# Editing a minibinder against a rodent KHDC1-like protein

The target is a KHDC1-like protein from rodents, and the sequence used here may represent just one domain of it.

Target sequence: MGAWWTWPENFDAPLVFYLTEEQEKVIFGQGDAFLPCIEKHSHTLIQLEPWFTATSHTQVTVVGPPKAKQWLRNMVQYLGHQDARCQAQGLEMLQHVRSQPLTKEDLAFSFIACPDTVLLLS

The starting design is a helical minibinder of 87 residues.

Starting sequence: QNKLKYKLKSFMNFFRFAAKLFYRRRGRKGGKKEDRKMEKWIEKKLERLLAVLESDDEAEMEELLEALESEFEYDDLYFFLELFKEQ

The predicted pose of the binder on its target:
């Protein structure tokens, strides 16, 4: 996880997703207050830019190790899920990454839970 | 030599992405003079990287890589980014 930016492949397949203004505020806080700690703890760099559709969306671009990007993708998917249990799981993941660095165990567990989120969708 | 170019290209990719970060953060909420100074500094690093890679001078590539690696030790990336606005 340390010097991940010294490996060019970690920039080649950025994770891109789109957030509403409400989702952006939930994840990154007012004025992106939580953005630096999320970047540091998730072992990624995160670009936020206005999406040119309606004014309520932000394009998010994430670079970093594949497992770190997948963990963040899973967290966002849980947060946006229609099932309240999945939303609660996403919120737990968010509070975790805000407060402490992701470990190898966290990254491995999140990959397994992501398929479980898909299995919970209906 | 391929290893040297590989590592220098990774730093180039990092600086390209970082330039976009500070350009957009400068244009979003809280755009500041410090972010513009950081963007300019990043652009200078990119110019140096491109020149060294084009020259294909192994000694210059080794020196630049060593300097960059010493600047970006484990976990220093985020510490550097947080403190950069004072420079």
């Amino acid at each position: 996880m340390g010097a991940w930016w010294t490996w060019p492949e970690n920039f080649d397949a950025p994770l891109v997703f789109y957030l509403t203004e409400e989702q952006e505020k939930v994840i990154f806080g007012q004025g992106d207050a939580f953005l630096p700690c999320i970047e540091k703890h998730s072992h990624t760099l995160i670009q936020l830019e206005p999406w040119f559709t309606a004014t309520s969306h932000t394009q998010v671009t994430v670079v970093g190790p594949p497992k770190a990007k997948q963990w963040l993708r899973n967290m966002v998917q849980y947060l946006g899920h229609q099932d309240a249990r999945c939303q609660a799981q996403g919120l737990e993941m968010l509070q975790h990454v805000r407060s402490q660095p992701l470990t190898k165990e966290d990254l491995a567990f999140s990959f397994i839970a992501c398929p479980d989120t898909v299995l919970l969708l209906s | 030599q391929n290893k040297l170019k590989y590592k220098l290209k990774s730093f180039m990719n990092f600086f390209r992405f970082a330039a976009k970060l500070f350009y957009r953060r400068r244009g979003r909420k809280g755009g500041k003079k410090e972010d513009r100074k950081m963007e300019k500094w990043i652009e200078k690093k990119l110019e140096r990287l491109l020149a060294v890679l084009e020259s294909d001078d192994e000694a210059e590539m080794e020196e630049l890589l060593e300097a960059l690696e010493s600047e970006f030790e484990y976990d220093d990336l985020y510490f550097f980014l947080e403190l950069f606005k004072e420079q």

The site combines the target's N-terminal stretch, including Trp5, Thr6, Pro8, Glu9, Phe11 and Asp12, with a strand surface around Leu45, Gln47 and Glu49. Leu35 and Glu39 lie nearby in a helix. The binder approaches mainly with its first and fourth helices.

All structures and binding effects below are model predictions, and none is an experimental finding. Each step edits the best design so far, called the incumbent, and is compared with it.

## Step 1: Y6F and F14Y

These edits remove one hydroxyl and add another in helix 1. The binder's Tyr6 rests on the target's Trp7 and Pro8 and hydrogen-bonds to Glu9, while its Phe14 lies against the target's Trp5, Phe11 and Leu45.

In silico, the variant's affinity declines relative to the incumbent. It cannot be placed reliably on the target. Losing the bond to Glu9 or pushing a hydroxyl into a greasy patch could each be responsible.

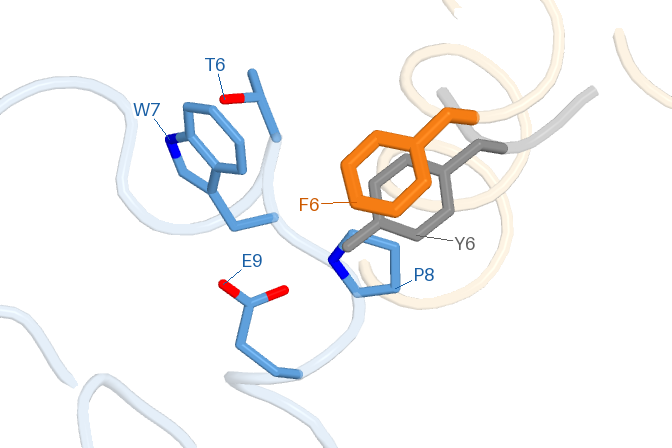
Y6F beside the target's Thr6, Trp7, Pro8 and Glu9, with the old side chain in gray, the new one in orange and target residues in blue. In every panel, a dashed line is a polar contact in that particular model; some don't hold up in repeat predictions, and the text doesn't count them.

## Step 2: F11S and R25K

The binder's Phe11 touches the target's Thr6. Its Arg25, also in helix 1, has no regular partner.

With F11S and R25K, binding drops, per the model, and no dependable pose emerges. Serine gives up most of a hydrophobic side chain, a plausible cost, though the lysine's share is unknown.

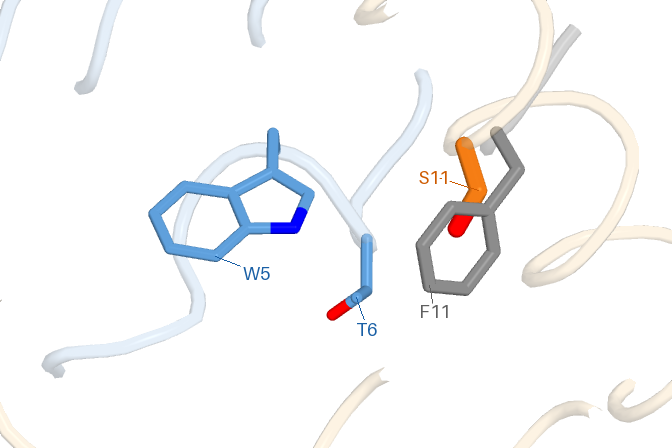
F11S near the target's Trp5 and Thr6.

## Step 3: F14Y, L21F, R25W and L77M

The binder's Phe14 meets the target's Trp5, Phe11 and Leu45, and its Leu21 meets Gln47. Binder Arg25 is unengaged, and Leu77, in helix 4, leans on the target's Trp5.

The variant's predicted affinity is lower than the incumbent's, and its placement is uncertain. Bulkier rings may crowd helix 1. Tyr14 has now appeared in two losing variants, but never alone.

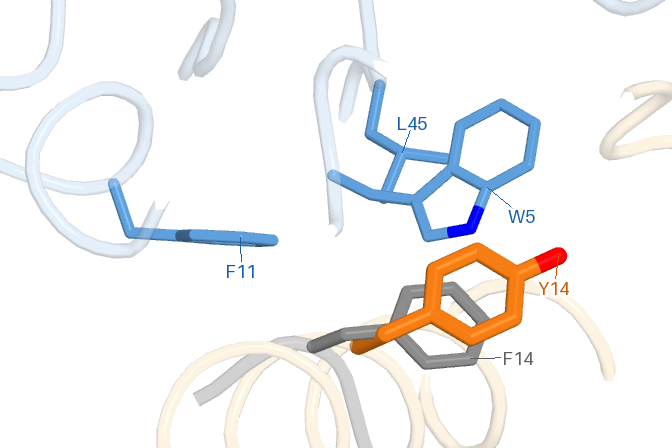
F14Y among the target's Trp5, Phe11 and Leu45.

## Step 4: L81M

The binder's Leu81, in helix 4, only grazes the target's Leu45.

With L81M installed, the design is expected to be an inferior binder. There is no trustworthy pose to inspect, and so faint an original contact does not explain the loss.

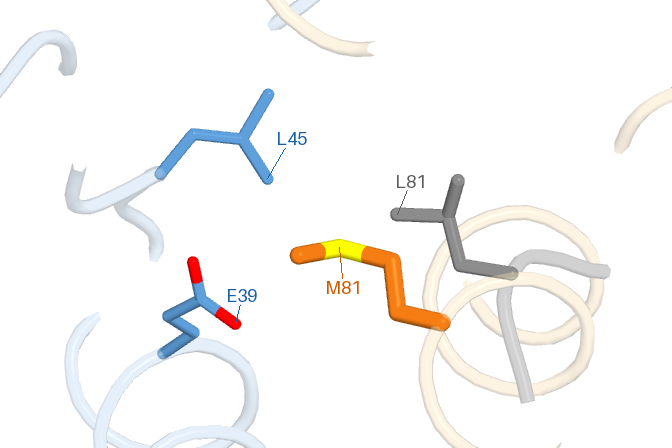
L81M near the target's Glu39 and Leu45.

## Step 5: K7L and R28H

The binder's Lys7 brushes the target's Thr6 and Trp7. Its Arg28, in the loop after helix 1, forms salt bridges with the target's Glu24 and Asp32 and touches Leu48.

If you make these edits, computed binding goes down, and the variant finds no convincing placement. Histidine is shorter than arginine and mostly neutral, so lost salt bridges are a reasonable suspect, although the edits are not separated. The starting design remains the incumbent.

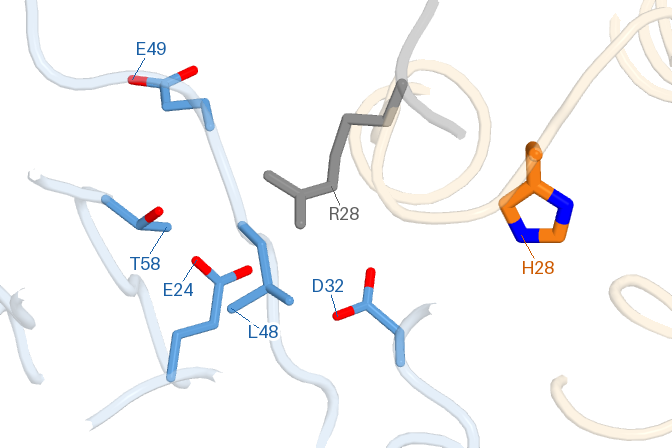
R28H laid onto the earlier design's pose, near the target's Glu24, Asp32, Leu48 and Glu49.

## Step 6: F11Y, F14M, L81M and K85Q

In helix 1, the binder's Phe11 touches the target's Thr6, and Phe14 sits against Trp5, Phe11 and Leu45. In helix 4, Leu81 skims the target's Leu45 and Lys85 has no lasting contact.

In terms of predicted binding, these edits make the design superior to the incumbent, and all four are carried forward.

The binder shifts on the target. Tyr11 now rests on the target's Pro8, and Met14 on Pro8 and Phe11, while Met81 and Gln85 have no steady partners. The binder's Ser10 and Asn13 gain hydrogen bonds to the target's Asp12. In exchange, its Tyr6 lets go of Pro8 and Glu9, and Ser10 leaves the Trp5 backbone.

Flexible methionine may let helix 1 settle differently, but no single edit can take the credit. L81M, unfavorable alone, is at least tolerated in this company.

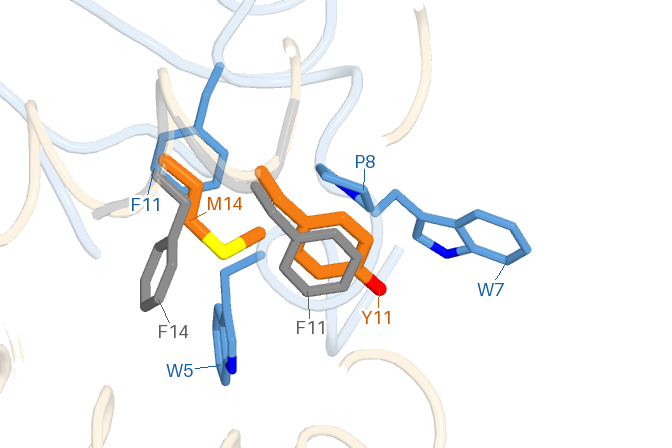
F14M and F11Y, with the old binder laid onto the new pose, near the target's Trp5, Trp7, Pro8 and Phe11.

## Step 7: S10L, K20Y, L21M and R25K

All four positions lie in helix 1. Ser10 touches the target's Pro8 and hydrogen-bonds to Asp12, Lys20 lightly contacts Gln47 and Glu49, and Leu21 covers Leu45 and Gln47. In the shifted pose, binder Arg25 forms a salt bridge with the target's Glu39 and a hydrogen bond to the Ile46 backbone.

In silico, affinity falls far below the incumbent's, and no reliable pose remains. Several polar contacts are probably lost together: leucine cannot replace serine's hydroxyl, and lysine offers fewer hydrogen-bond donors than arginine.

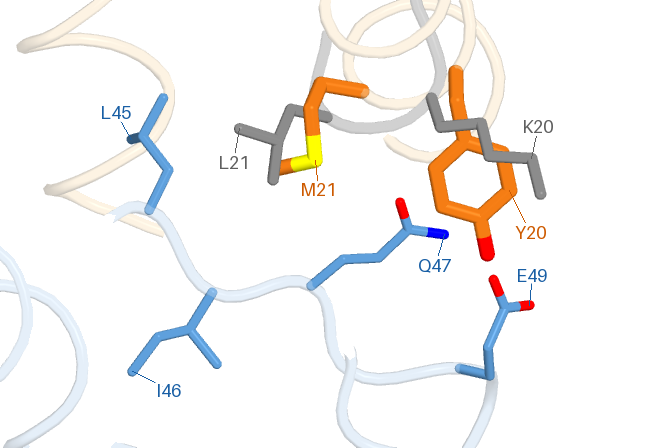
K20Y and L21M laid onto the earlier design's pose, beside the target's Leu45, Ile46, Gln47 and Glu49.

## Step 8: A18F

The binder's Ala18, midway along helix 1, makes no consistent contact with the target.

With A18F, binding rises, per the model, and this variant becomes the incumbent. The new ring lies against the target's Phe11. In helix 4, the binder's Leu77 gains a contact with the target's Thr6, and Met81 with Leu45. Since the edit comes alone, the gain belongs to it, most likely because phenylalanine fills hydrophobic space that alanine cannot reach.

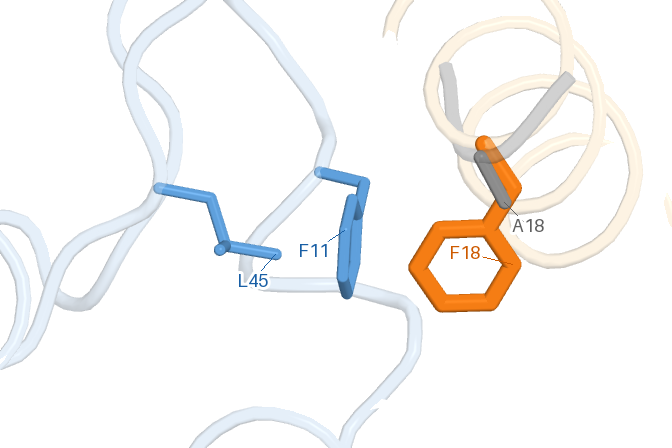
A18F beside the target's Phe11 and Leu45.

## Step 9: G30E and F79T

Neither the binder's Gly30, in a loop, nor its Phe79, in helix 4, regularly touches the target.

The variant's modelled affinity is higher than the incumbent's, so both edits are kept. Glu30 and Thr79 also stay clear of the target, and the contacts do not explain the gain.

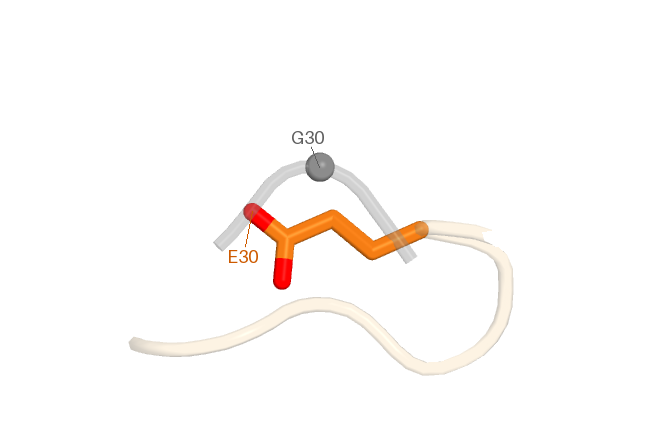
G30E, with no target residue close enough to be drawn.

## Step 10: L21V

The binder's Leu21 lies across the target's Leu45 and Gln47.

With L21V installed, the design is predicted to be a weaker binder. Valine only just reaches the target's Ile46 and Gln47. The binder's Phe17 picks up Ile46 and its Phe18 picks up Leu45, apparently without making up the difference. Valine is probably too short here, and it also suits a helix less well than leucine.

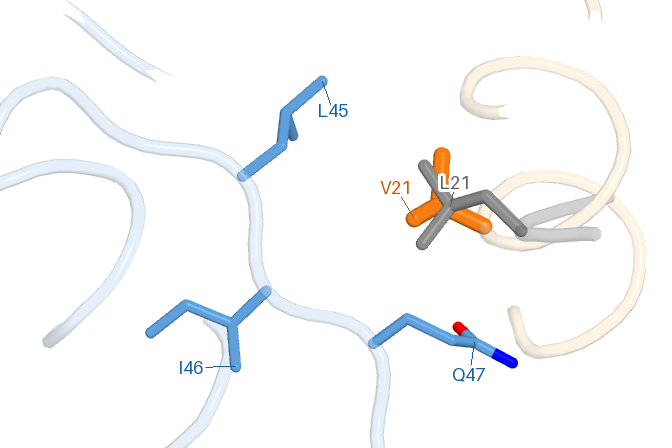
L21V facing the target's Leu45, Ile46 and Gln47.

## Step 11: Y11F and R25W

The binder's Tyr11 sits on the target's Pro8. Its Arg25 lies along the target's Leu35, pairs with Glu39 and hydrogen-bonds to the Ile46 backbone.

If you make these edits, predicted binding goes down sharply. The pose shifts, Phe11 returns to the target's Thr6, and Trp25 finds no stable partner. The binder's Lys7 loses its salt bridge with the target's Glu9, and Ser10 its bond to Asp12.

Some starting contacts reappear, with binder Tyr6 on Pro8 and position 14 on Trp5. Tyr11 and Arg25 may both help hold the newer arrangement, but this step cannot divide the loss between them.

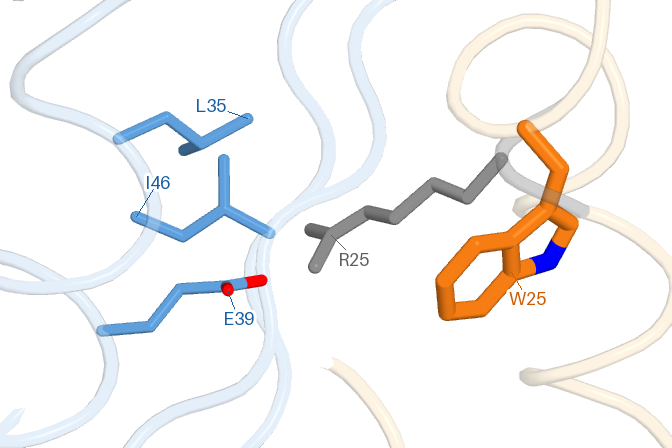
R25W near the target's Leu35, Glu39 and Ile46.

## Step 12: R25L

Here the binder's Arg25, which engages the target's Leu35, Glu39 and Ile46 backbone, changes alone.

In terms of modelled binding, R25L makes the design inferior to the incumbent. Leu25 has no steady contact. The binder's Arg24 leaves the target's Gln47 to take over Leu35 and the Glu39 salt bridge, and its Phe84 also reaches Glu39. That substitution suggests this spot favors a long, positive side chain, and that borrowing the neighbor is an incomplete repair.

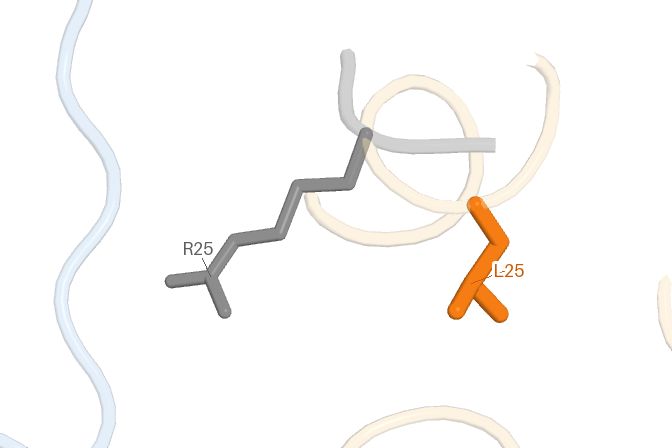
R25L, with the old binder laid onto the new pose and no target residue close enough to be drawn.

## Step 13: S10R, L21I, R24Y and L77G

The binder's Ser10 contacts the target's Pro8 and Asp12, Leu21 contacts Leu45 and Gln47, and Arg24 contacts Gln47 and Pro50. In helix 4, Leu77 rests on the target's Trp5.

In silico, affinity declines steeply relative to the incumbent. Yet Arg10 touches Pro8 and Glu9 and forms a salt bridge with Asp12, and Ile21 keeps leucine's partners. Tyr24 retains only Gln47, Gly77 loses Trp5, and the binder's Lys7 comes away from Pro8 and Glu9.

Glycine may both leave a gap and loosen helix 4, though any of the edits could contribute. A new salt bridge does not guarantee a better prediction.

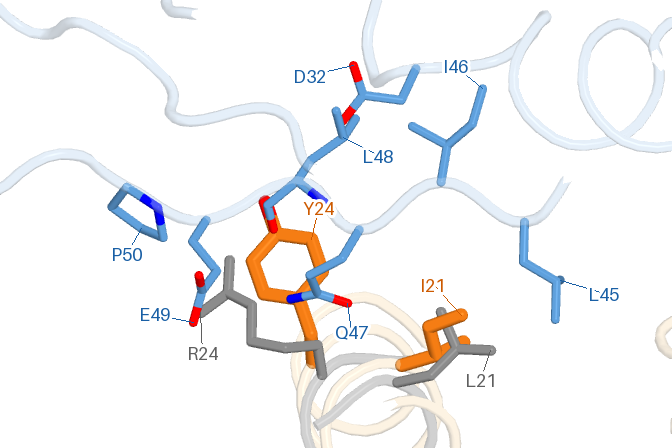
R24Y and L21I beside the target's Asp32 and its stretch from Leu45 to Pro50.

## Step 14: K7L and L50E

The binder's Lys7 lies against the target's Pro8 and Glu9, forming a salt bridge with the latter. Its Leu50, in helix 2, has no regular target contact.

With K7L and L50E, binding holds about steady, per the model, and the incumbent stays. Leu7 only brushes Pro8 and Glu9, and Glu50 remains unengaged. The salt bridge seems dispensable, unless L50E offsets its loss.

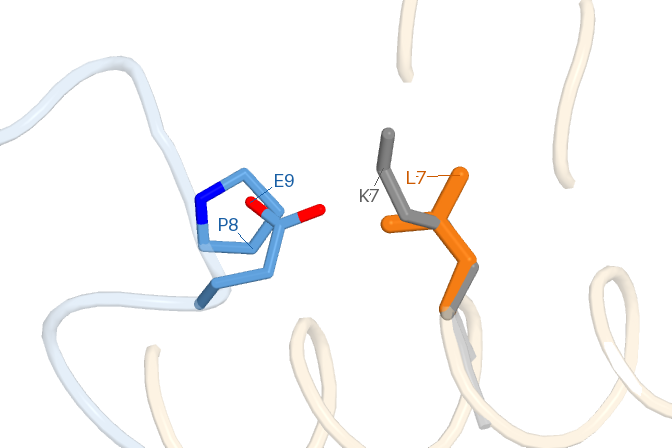
K7L beside the target's Pro8 and Glu9.

## Step 15: Y78D

The binder's Tyr78, in helix 4, covers the target's Trp5 and Thr6.

The Y78D variant's computed affinity is lower than the incumbent's. Asp78 makes no lasting contact, and the binder's Tyr74 loses the target's Thr6 as well. A short, charged side chain is probably a poor substitute for a broad ring against tryptophan.

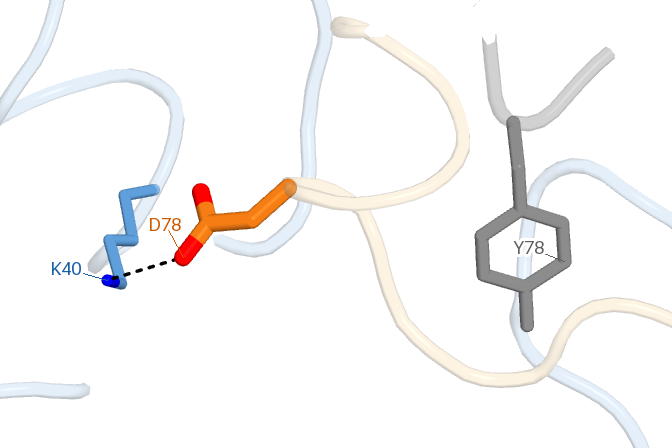
Y78D, with the old binder laid onto the new pose, near the target's Lys40.

## Step 16: K7L and Y78D

The binder's Lys7 engages the target's Pro8 and Glu9, and its Tyr78 engages Trp5 and Thr6.

With both edits installed, the design is expected to bind less well than the incumbent. Leu7 merely grazes Glu9, and Asp78 hardly reaches Trp5. Given the previous two steps, losing the tyrosine is the likelier cause.

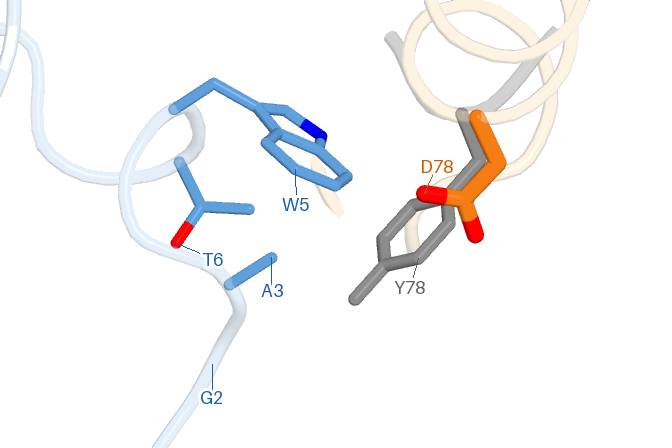
Y78D near the target's Gly2, Ala3, Trp5 and Thr6.

## The best design

The overall best is the design from step 9, carrying F11Y, F14M, A18F, G30E, F79T, L81M and K85Q. It is predicted to bind far better than the starting design, with a confidently modelled interface.

Final sequence: QNKLKYKLKSYMNMFRFFAKLFYRRRGRKEGKKEDRKMEKWIEKKLERLLAVLESDDEAEMEELLEALESEFEYDDLYTFMELFQEQ

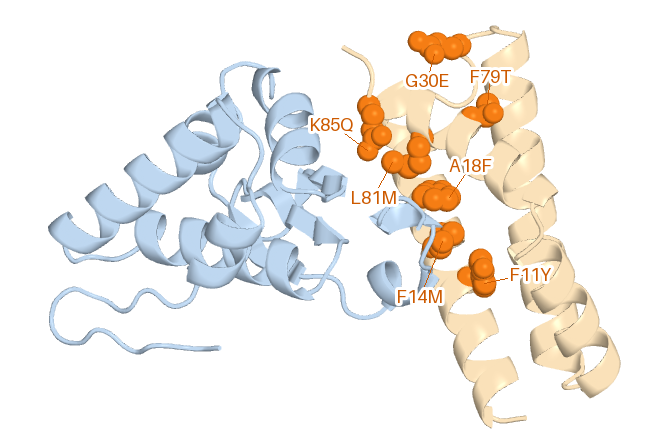
The whole final complex, with the target in pale blue, the binder in pale orange and side chains that differ from the start as orange spheres.

## What this target wants from a binder

The predictions favor a hydrophobic face on helix 1. The binder's Tyr11 and Met14 cover the target's Pro8, and Met14, Phe17 and Phe18 gather around its Phe11. Binder Phe17, never edited, also spans the target's Leu45, Gln47, Thr61 and Val63. Single edits support phenylalanine over alanine at position 18 and leucine over valine at 21.

Polar contacts flank that face. The best supported is binder Arg25, which reaches the target's Glu39 and Ile46 backbone. The binder's Ser10 and Asn13 hydrogen-bond to the target's Asp12, Lys20 pairs with Glu49, and Arg24 lies along Gln47 and Pro50, though none of these is tested alone. The salt bridge from binder Lys7 appears less important.

On helix 4, the predictions favor large side chains against the target's Trp5 and Thr6. Tyr78 has the most direct support, with Tyr74, Leu77 and Met81 around it.

They disfavor shortening Leu21, replacing Arg25 with a hydrophobic residue and putting aspartate at 78. Tyrosine at 14 and glycine at 77 are also suspect, but appear only alongside other edits.